# Substitutions in a nanobody designed against a PadR family regulator

The target is a PadR family transcriptional regulator from Bacillota.

Target sequence: MDGHDARKPNAPCVQGRMAKFMEPCLLLLLRGQRSHGYELMERLGDLGFEGTSSDMATLYRTLRQLEDDGMVLSEWEEGSQGPKKRVYELTEDGLILLENWALVIKENRDRLARFLVKYEQ

Starting nanobody sequence: QVQLQESGGGLVQAGGSLRLSCAASGSNILMLPSGWYRQAPGKQRELLASISLAGSTDYADSVKDRFTISRDNAKNTVYLQINSLKPEDTAVYYCNSKIYDFFGGKRDYWGQGTQVTVSS

Predicted complex (target, then binder):
Amino acid sequence: MDGHDARKPNAPCVQGRMAKFMEPCLLLLLRGQRSHGYELMERLGDLGFEGTSSDMATLYRTLRQLEDDGMVLSEWEEGSQGPKKRVYELTEDGLILLENWALVIKENRDRLARFLVKYEQ
Amino acid sequence: QVQLQESGGGLVQAGGSLRLSCAASGSNILMLPSGWYRQAPGKQRELLASISLAGSTDYADSVKDRFTISRDNAKNTVYLQINSLKPEDTAVYYCNSKIYDFFGGKRDYWGQGTQVTVSS
Repeated sequence: MDGHDARKPNAPCVQGRMAKFMEPCLLLLLRGQRSHGYELMERLGDLGFEGTSSDMATLYRTLRQLEDDGMVLSEWEEGSQGPKKRVYELTEDGLILLENWALVIKENRDRLARFLVKYEQ
Repeated sequence: QVQLQESGGGLVQAGGSLRLSCAASGSNILMLPSGWYRQAPGKQRELLASISLAGSTDYADSVKDRFTISRDNAKNTVYLQINSLKPEDTAVYYCNSKIYDFFGGKRDYWGQGTQVTVSS
């Protein structure tokens, strides 16, 4: 069974797309814990996301957008052998954005739960 | 639809004060870092003050002692208190904010502006 292609992008009752949740997941993973980009991709996998090379490009673009908006900071890691790597961390603004994501996600979860109750009646 | 709307302008005598408001409309939105600008006739638009989500502020030197920016995240509203007004403060005042629409993405918005006129 190959579910490769997306169905209708916006069902009237459901607004969730998995691609839209990379940002809140990255914010969540950075809460209280600094991480490299590669490390973040691995940790997203632990949350149930399957990674590809194109997903790495999306991850770094998302981190850049978050940094441009002041939601994360990055710096080059010192003292490493080999290529330098960026380490990312959440700012105070980033924490507020994450908190707002959590509120929106809870509301959406509750809306989906109400849908399923009606469906199963 | 997401919109920014300024209010609170008007005619005031020199030495007076006004409180400008900039409200974002819409559901499931958040105003990100926001700024207040002004533009007098024949002049370039200038940045006066900015404020982050967490409340960190920055001001142009020309207004640092007289203007105060603040925000109410629950109302998605940013304010500019403008005190000790002078005739040279006469301008159209604009707010600008990147607005995060959790379902539709984020974009930069400008309000339509509110006129402040200071008479001597």

All structures and outcomes here are computed predictions, not laboratory measurements.

## Trial 1: L30H+F102L

The double substitution L30H+F102L (numbered sequentially along the chain) is predicted to be very harmful. In the parent sequence, Leu30 of CDR1 rests on target Asn100, and Phe102 of CDR3 lies against target Leu97, Asn100, Trp101 and Val104. The variant cannot be placed reliably, so neither change can be singled out.

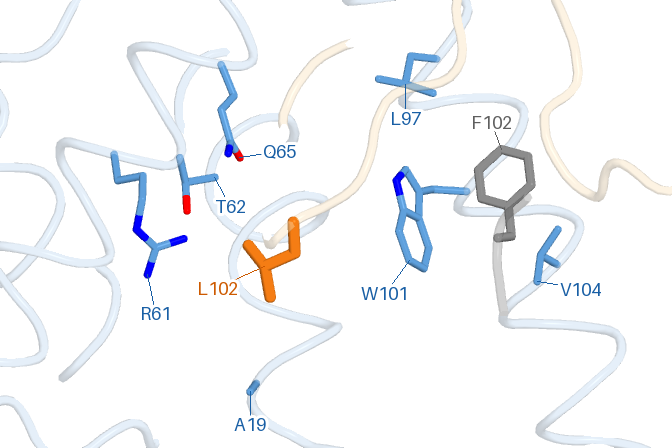
F102L overlaid on the parent pose, with the old side chain gray, the new one orange and target residues, including Leu97, Trp101 and Val104, blue. Each close-up shows one of several predicted models, with close polar atoms joined by dashes; only those that persist from model to model count as bonds in the text.

## Trial 2: Y100K+G104S

In CDR3, Y100K+G104S is computed to be highly unfavorable. Binder Tyr100 hydrogen-bonds to target Glu23 and packs against Leu97 and Trp101, while binder Gly104 has no lasting contact. No dependable pose emerges. Losing the tyrosine is the likelier cause, though this pair cannot establish it.

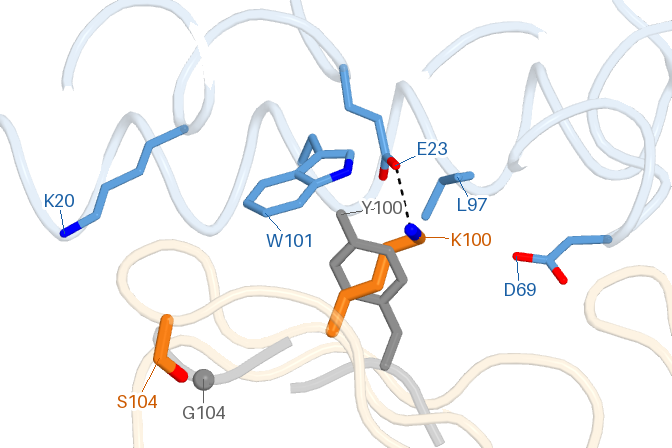
Y100K+G104S near target Glu23, Leu97 and Trp101.

## Trial 3: F102H

F102H is predicted to be harmless. Histidine keeps the packing against target Asn100, Trp101 and Val104, loses Leu97 and adds a hydrogen bond to Asn100. Binder Phe103 also reaches target Trp101. A more polar ring of similar size apparently serves as well, but without a gain the parent sequence stays.

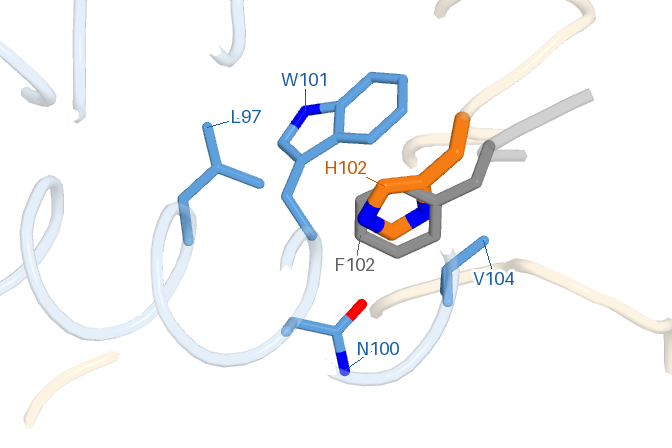
F102H among target Leu97, Asn100, Trp101 and Val104.

## Trial 4: S52K

The CDR2 substitution S52K is computed to be neutral and is not kept. Ser52 hydrogen-bonds to target Asp93, which lysine only grazes. Backbone hydrogen bonds from binder Leu53 to target Asp93 and from binder Phe103 to target Lys20 disappear, while binder Ala54 gains packing against Asp93. A nearby opposite charge does not guarantee a salt bridge.

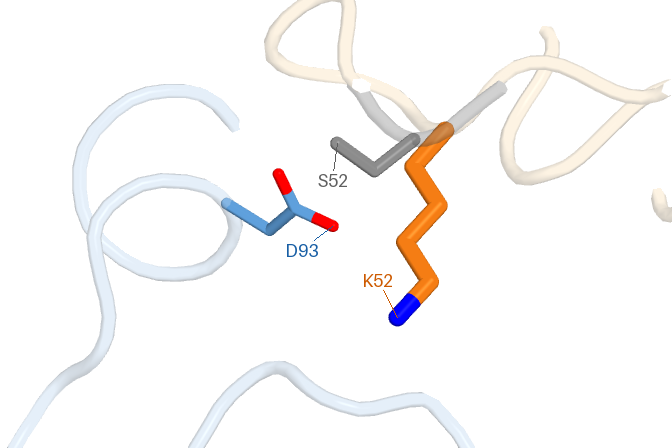
S52K beside target Asp93.

## Trial 5: K98L+F103G

K98L+F103G is predicted to be harmless, leaving the parent sequence in place. Binder Lys98 gives up a salt bridge with target Asp69, and binder Phe103 loses its backbone hydrogen bond to target Lys20 and its packing against Val104. The replacements scarcely reach the target, although binder Ala54 gains contact with target Asp93. The lost interactions seem dispensable here.

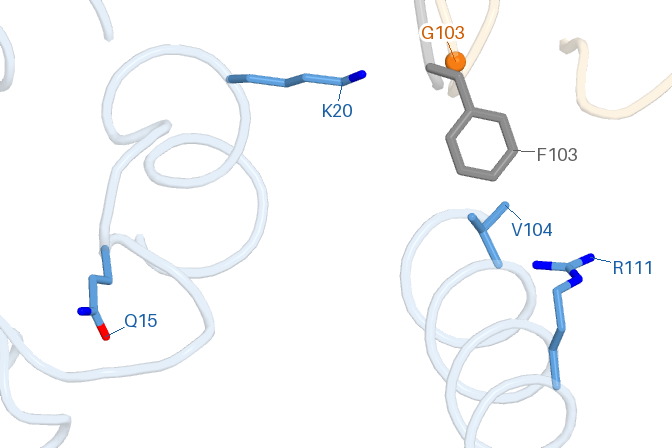
F103G near target Lys20 and Val104.

## Trial 6: F103G+K106S

F103G+K106S is computed to be favorable, and the variant becomes the parent sequence. Gly103 retains none of the phenylalanine's contacts. Ser106 replaces a salt bridge to target Asp69 with a hydrogen bond, and binder Leu32 now packs against that aspartate. Smaller side chains may let the loops settle around Asp69, but neither substitution is tested alone.

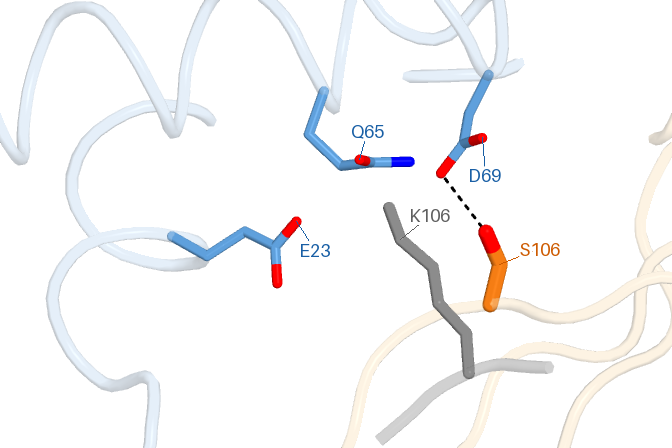
K106S with target Glu23, Gln65 and Asp69.

## Trial 7: L53I+G103L

L53I+G103L is predicted to be severely harmful. Binder Leu53 contacts target Met71, Asp93 and Ile96 and hydrogen-bonds to Asp93 through its backbone, whereas Gly103 has no steady partner. The variant has no reliable pose. Branching near the backbone at 53 or bulk at 103 could be responsible, although the starting design accommodates Phe103.

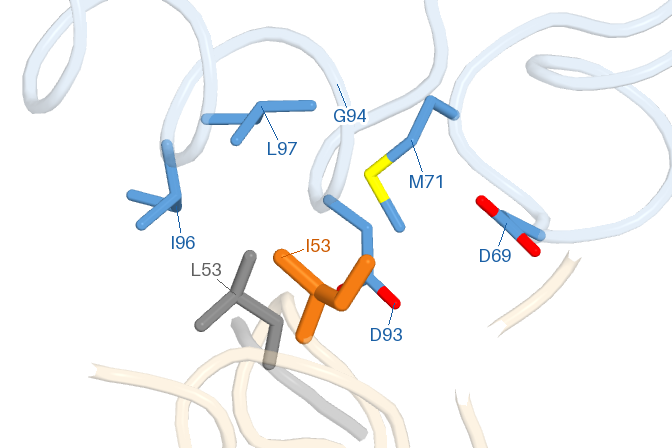
L53I overlaid on the parent pose near target Met71, Asp93 and Ile96.

## Trial 8: Y100K

On its own, Y100K is computed to be strongly unfavorable. In this parent sequence, Tyr100 hydrogen-bonds to target Glu23 and Trp101 and packs against both, as well as Leu97. With lysine, the nanobody's position becomes uncertain. A flexible, charged chain apparently cannot replace a flat ring tipped with a hydroxyl, even beside a glutamate.

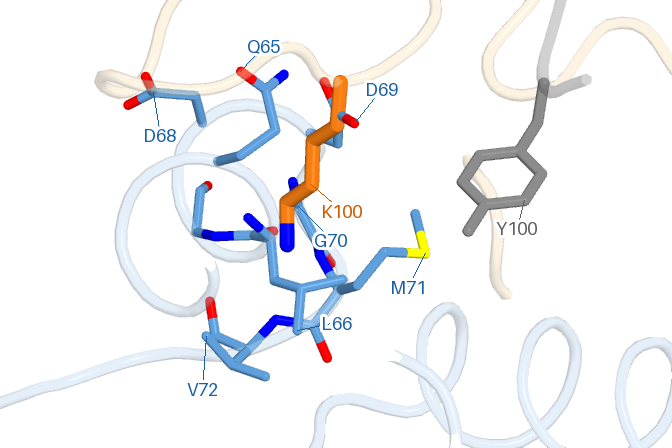
Y100K overlaid on the parent pose, with target residues Gln65 through Val72.

## Trial 9: L30F+S52Y

Introducing two aromatic residues, L30F+S52Y, is predicted to be very harmful. They replace Leu30, which touches target Asn100, and Ser52, which hydrogen-bonds to target Asp93. Crowding is plausible, but there is no trustworthy pose to show where it might occur.

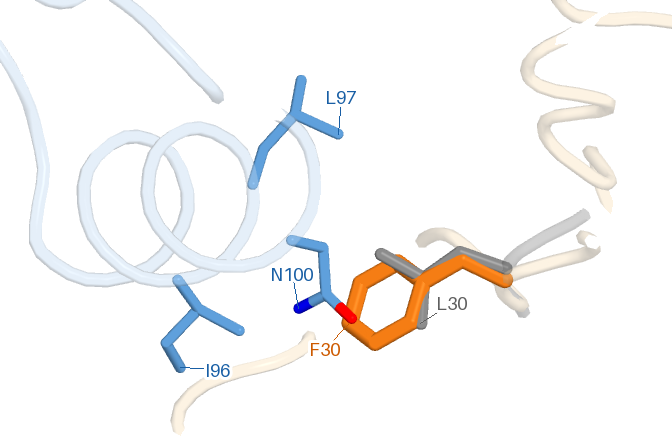
L30F near target Ile96, Leu97 and Asn100.

## Trial 10: A54K

A54K is computed to be unfavorable. Ala54 sits against target Glu92 and hydrogen-bonds to Asp93 through its backbone. Lysine instead forms a salt bridge with Asp93 and touches target Ile96, and the nanobody shifts.

Binder Leu30, Asn73 and Phe102 gain contacts with target Trp101, Asn100 and Phe21, respectively. However, binder Leu32 leaves target Asp69, and binder Leu53 and Tyr100 lose their hydrogen bonds to target Asp93 and Glu23. The rearrangement appears to cost more than the salt bridge returns.

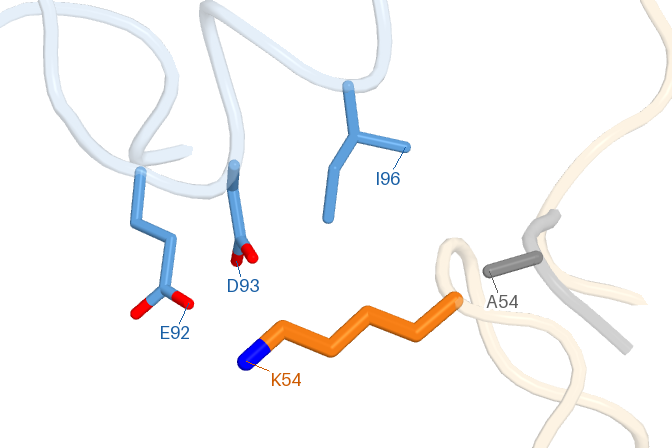
A54K with target Glu92, Asp93 and Ile96, the parent overlaid on the new pose.

## Trial 11: G104S

G104S is predicted to be helpful and is carried forward. Neither glycine nor serine holds a target contact, so contacts do not explain the gain; serine may limit the flexibility of CDR3. Together with trial 8, this points to Y100K as the damaging half of trial 2.

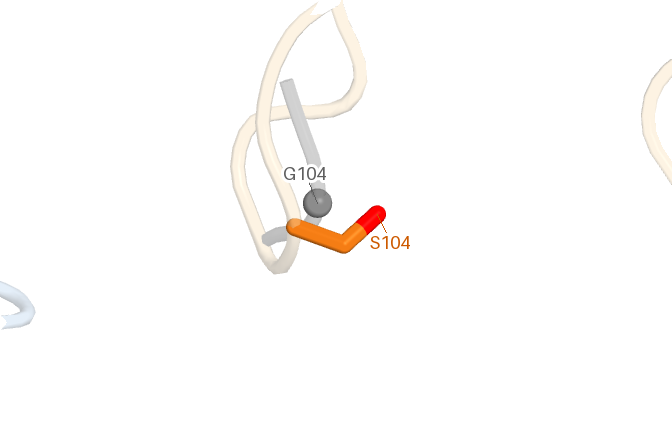
G104S, with no target residue close enough to draw.

## Trial 12: F102W

Enlarging the ring with F102W is computed to be highly unfavorable. Tryptophan meets the same target residues as phenylalanine (Leu97, Asn100, Trp101 and Val104), so the contacts offer no explanation. Since histidine is tolerated in trial 3, the site may suit a single ring better than a fused pair.

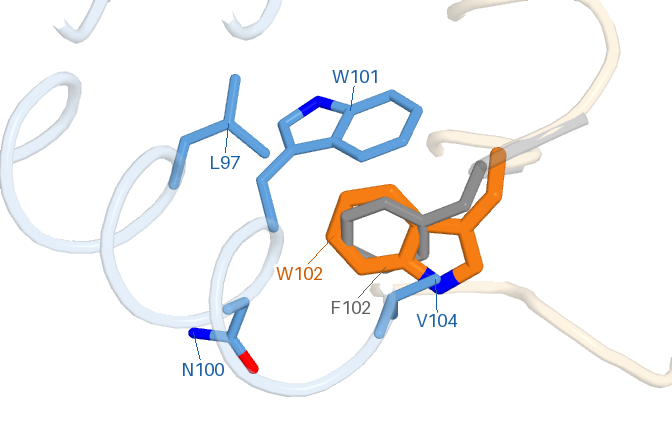
F102W among target Leu97, Asn100, Trp101 and Val104.

## Trial 13: S56R

S56R is predicted to be harmless but is not retained. Ser56 has no persistent contact, while arginine forms a salt bridge with target Glu92. The cost of desolvating and ordering a long side chain may cancel the attraction.

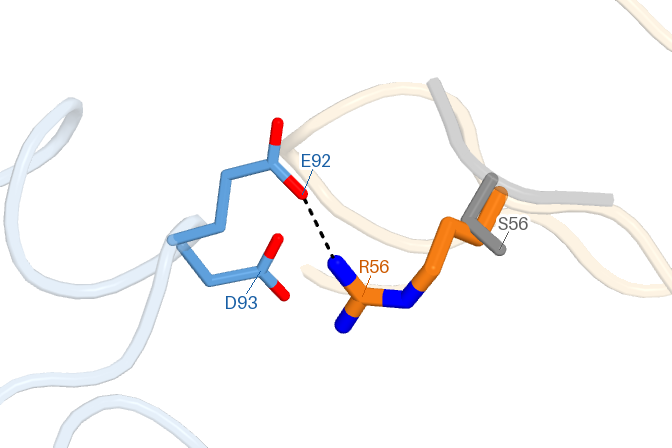
S56R beside target Glu92 and Asp93.

## Trial 14: Y100K

With Ser104 now in the parent sequence, Y100K is again computed to be strongly unfavorable. Of the tyrosine's contacts, lysine keeps only the packing against target Trp101. The nanobody moves: its Phe102 trades target Leu97 and Asn100 for Phe21 and Ile105, and its Ser106 loses the hydrogen bond to target Asp69. Tyr100 thus appears to hold the surrounding loop in register.

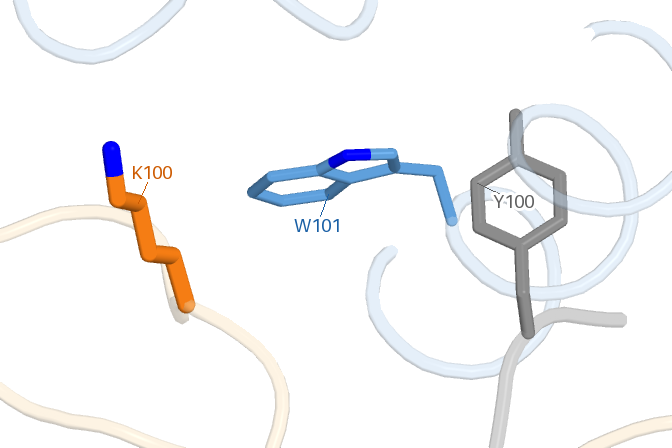
Y100K beside target Trp101, the parent overlaid on the new pose.

## Trial 15: L30F

Alone, L30F is predicted to be harmful. Phenylalanine keeps the leucine's contact with target Asn100 and adds Ile96, so lost contacts do not account for the result. The rigid ring may fit less comfortably, which could also contribute to the larger loss in trial 9.

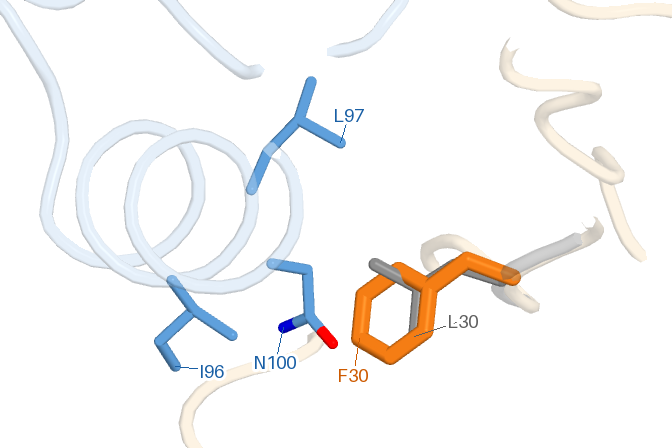
L30F with target Ile96, Leu97 and Asn100.

## Trial 16: P33R

In CDR1, P33R is computed to be favorable and joins the parent sequence. Pro33 only brushes target Asp69, Met71 and Asp93, and arginine makes no stable contact. Binder Ala54 gains packing against Asp93, but it also does so in neutral trials 4 and 5. The benefit may come from a freer backbone or from longer-range attraction to this acidic surface.

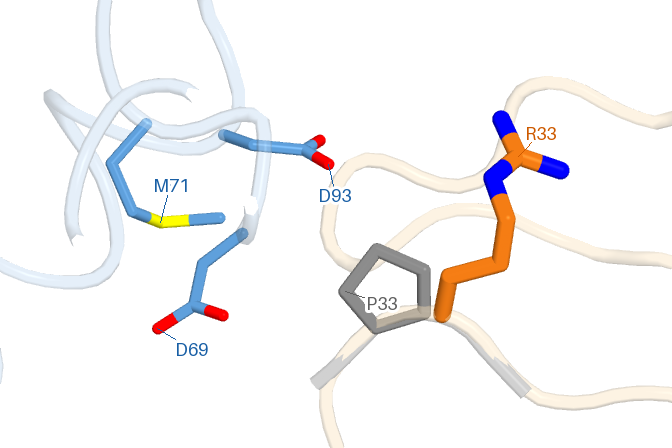
P33R near target Asp69, Met71 and Asp93.

## Trial 17: L53V+A54F

L53V+A54F is predicted to be harmful. Both positions keep their packing and their backbone hydrogen bonds to target Asp93. Phe54 additionally touches target Ile96, and binder Leu30 reaches target Leu97. These contacts do not explain the decline, and neither substitution can be blamed separately.

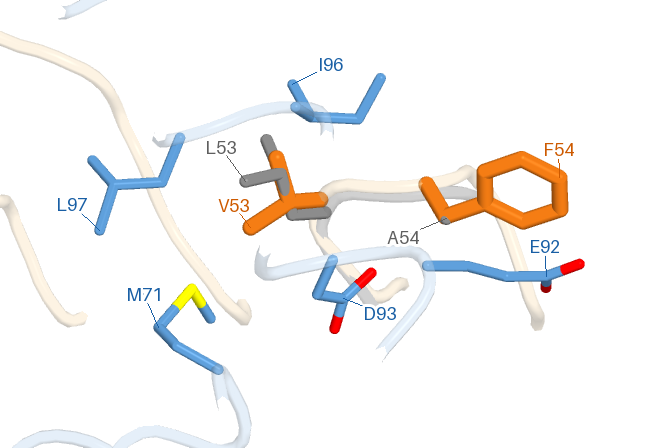
L53V+A54F with target Met71, Glu92, Asp93, Ile96 and Leu97.

## What the target wants from a binder

The best design carries P33R+F103G+G104S+K106S. It is computed to be far more favorable than the starting sequence, and its interface is predicted with confidence.

Final nanobody sequence: QVQLQESGGGLVQAGGSLRLSCAASGSNILMLRSGWYRQAPGKQRELLASISLAGSTDYADSVKDRFTISRDNAKNTVYLQINSLKPEDTAVYYCNSKIYDFGSGSRDYWGQGTQVTVSS

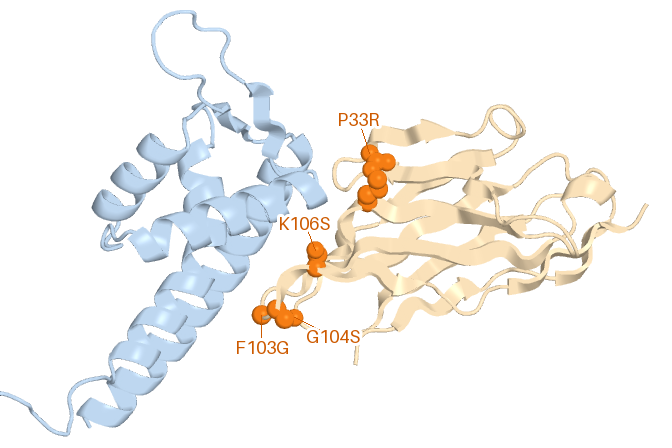
The final complex, with the target pale blue, the binder pale orange and side chains that differ from the start as orange spheres.

The predictions favor two aromatic anchors in CDR3. Binder position 100 suits tyrosine, which combines hydrogen bonds to target Glu23 and Trp101 with packing against Leu97. Position 102 suits a single ring, phenylalanine or histidine, against target Asn100, Trp101 and Val104.

Elsewhere they favor modest side chains. Binder Ser52, Leu53 and Ala54 surround target Asp93 with side-chain and backbone hydrogen bonds, and binder Leu30 rests on target Asn100. Binder Leu32, Lys98 and Ser106 engage target Asp69, although Lys98 appears replaceable. The gains come from Gly103 paired with Ser106, and from Ser104 and Arg33, neither of which steadily touches the target.

The predictions argue against lysine at binder positions 100 and 54, tryptophan at 102 and phenylalanine at 30. Both pairs that place a β-branched residue at 53 also fare badly, though that position is never tested alone. On this surface, an added salt bridge or a larger side chain is no assurance of better predicted binding.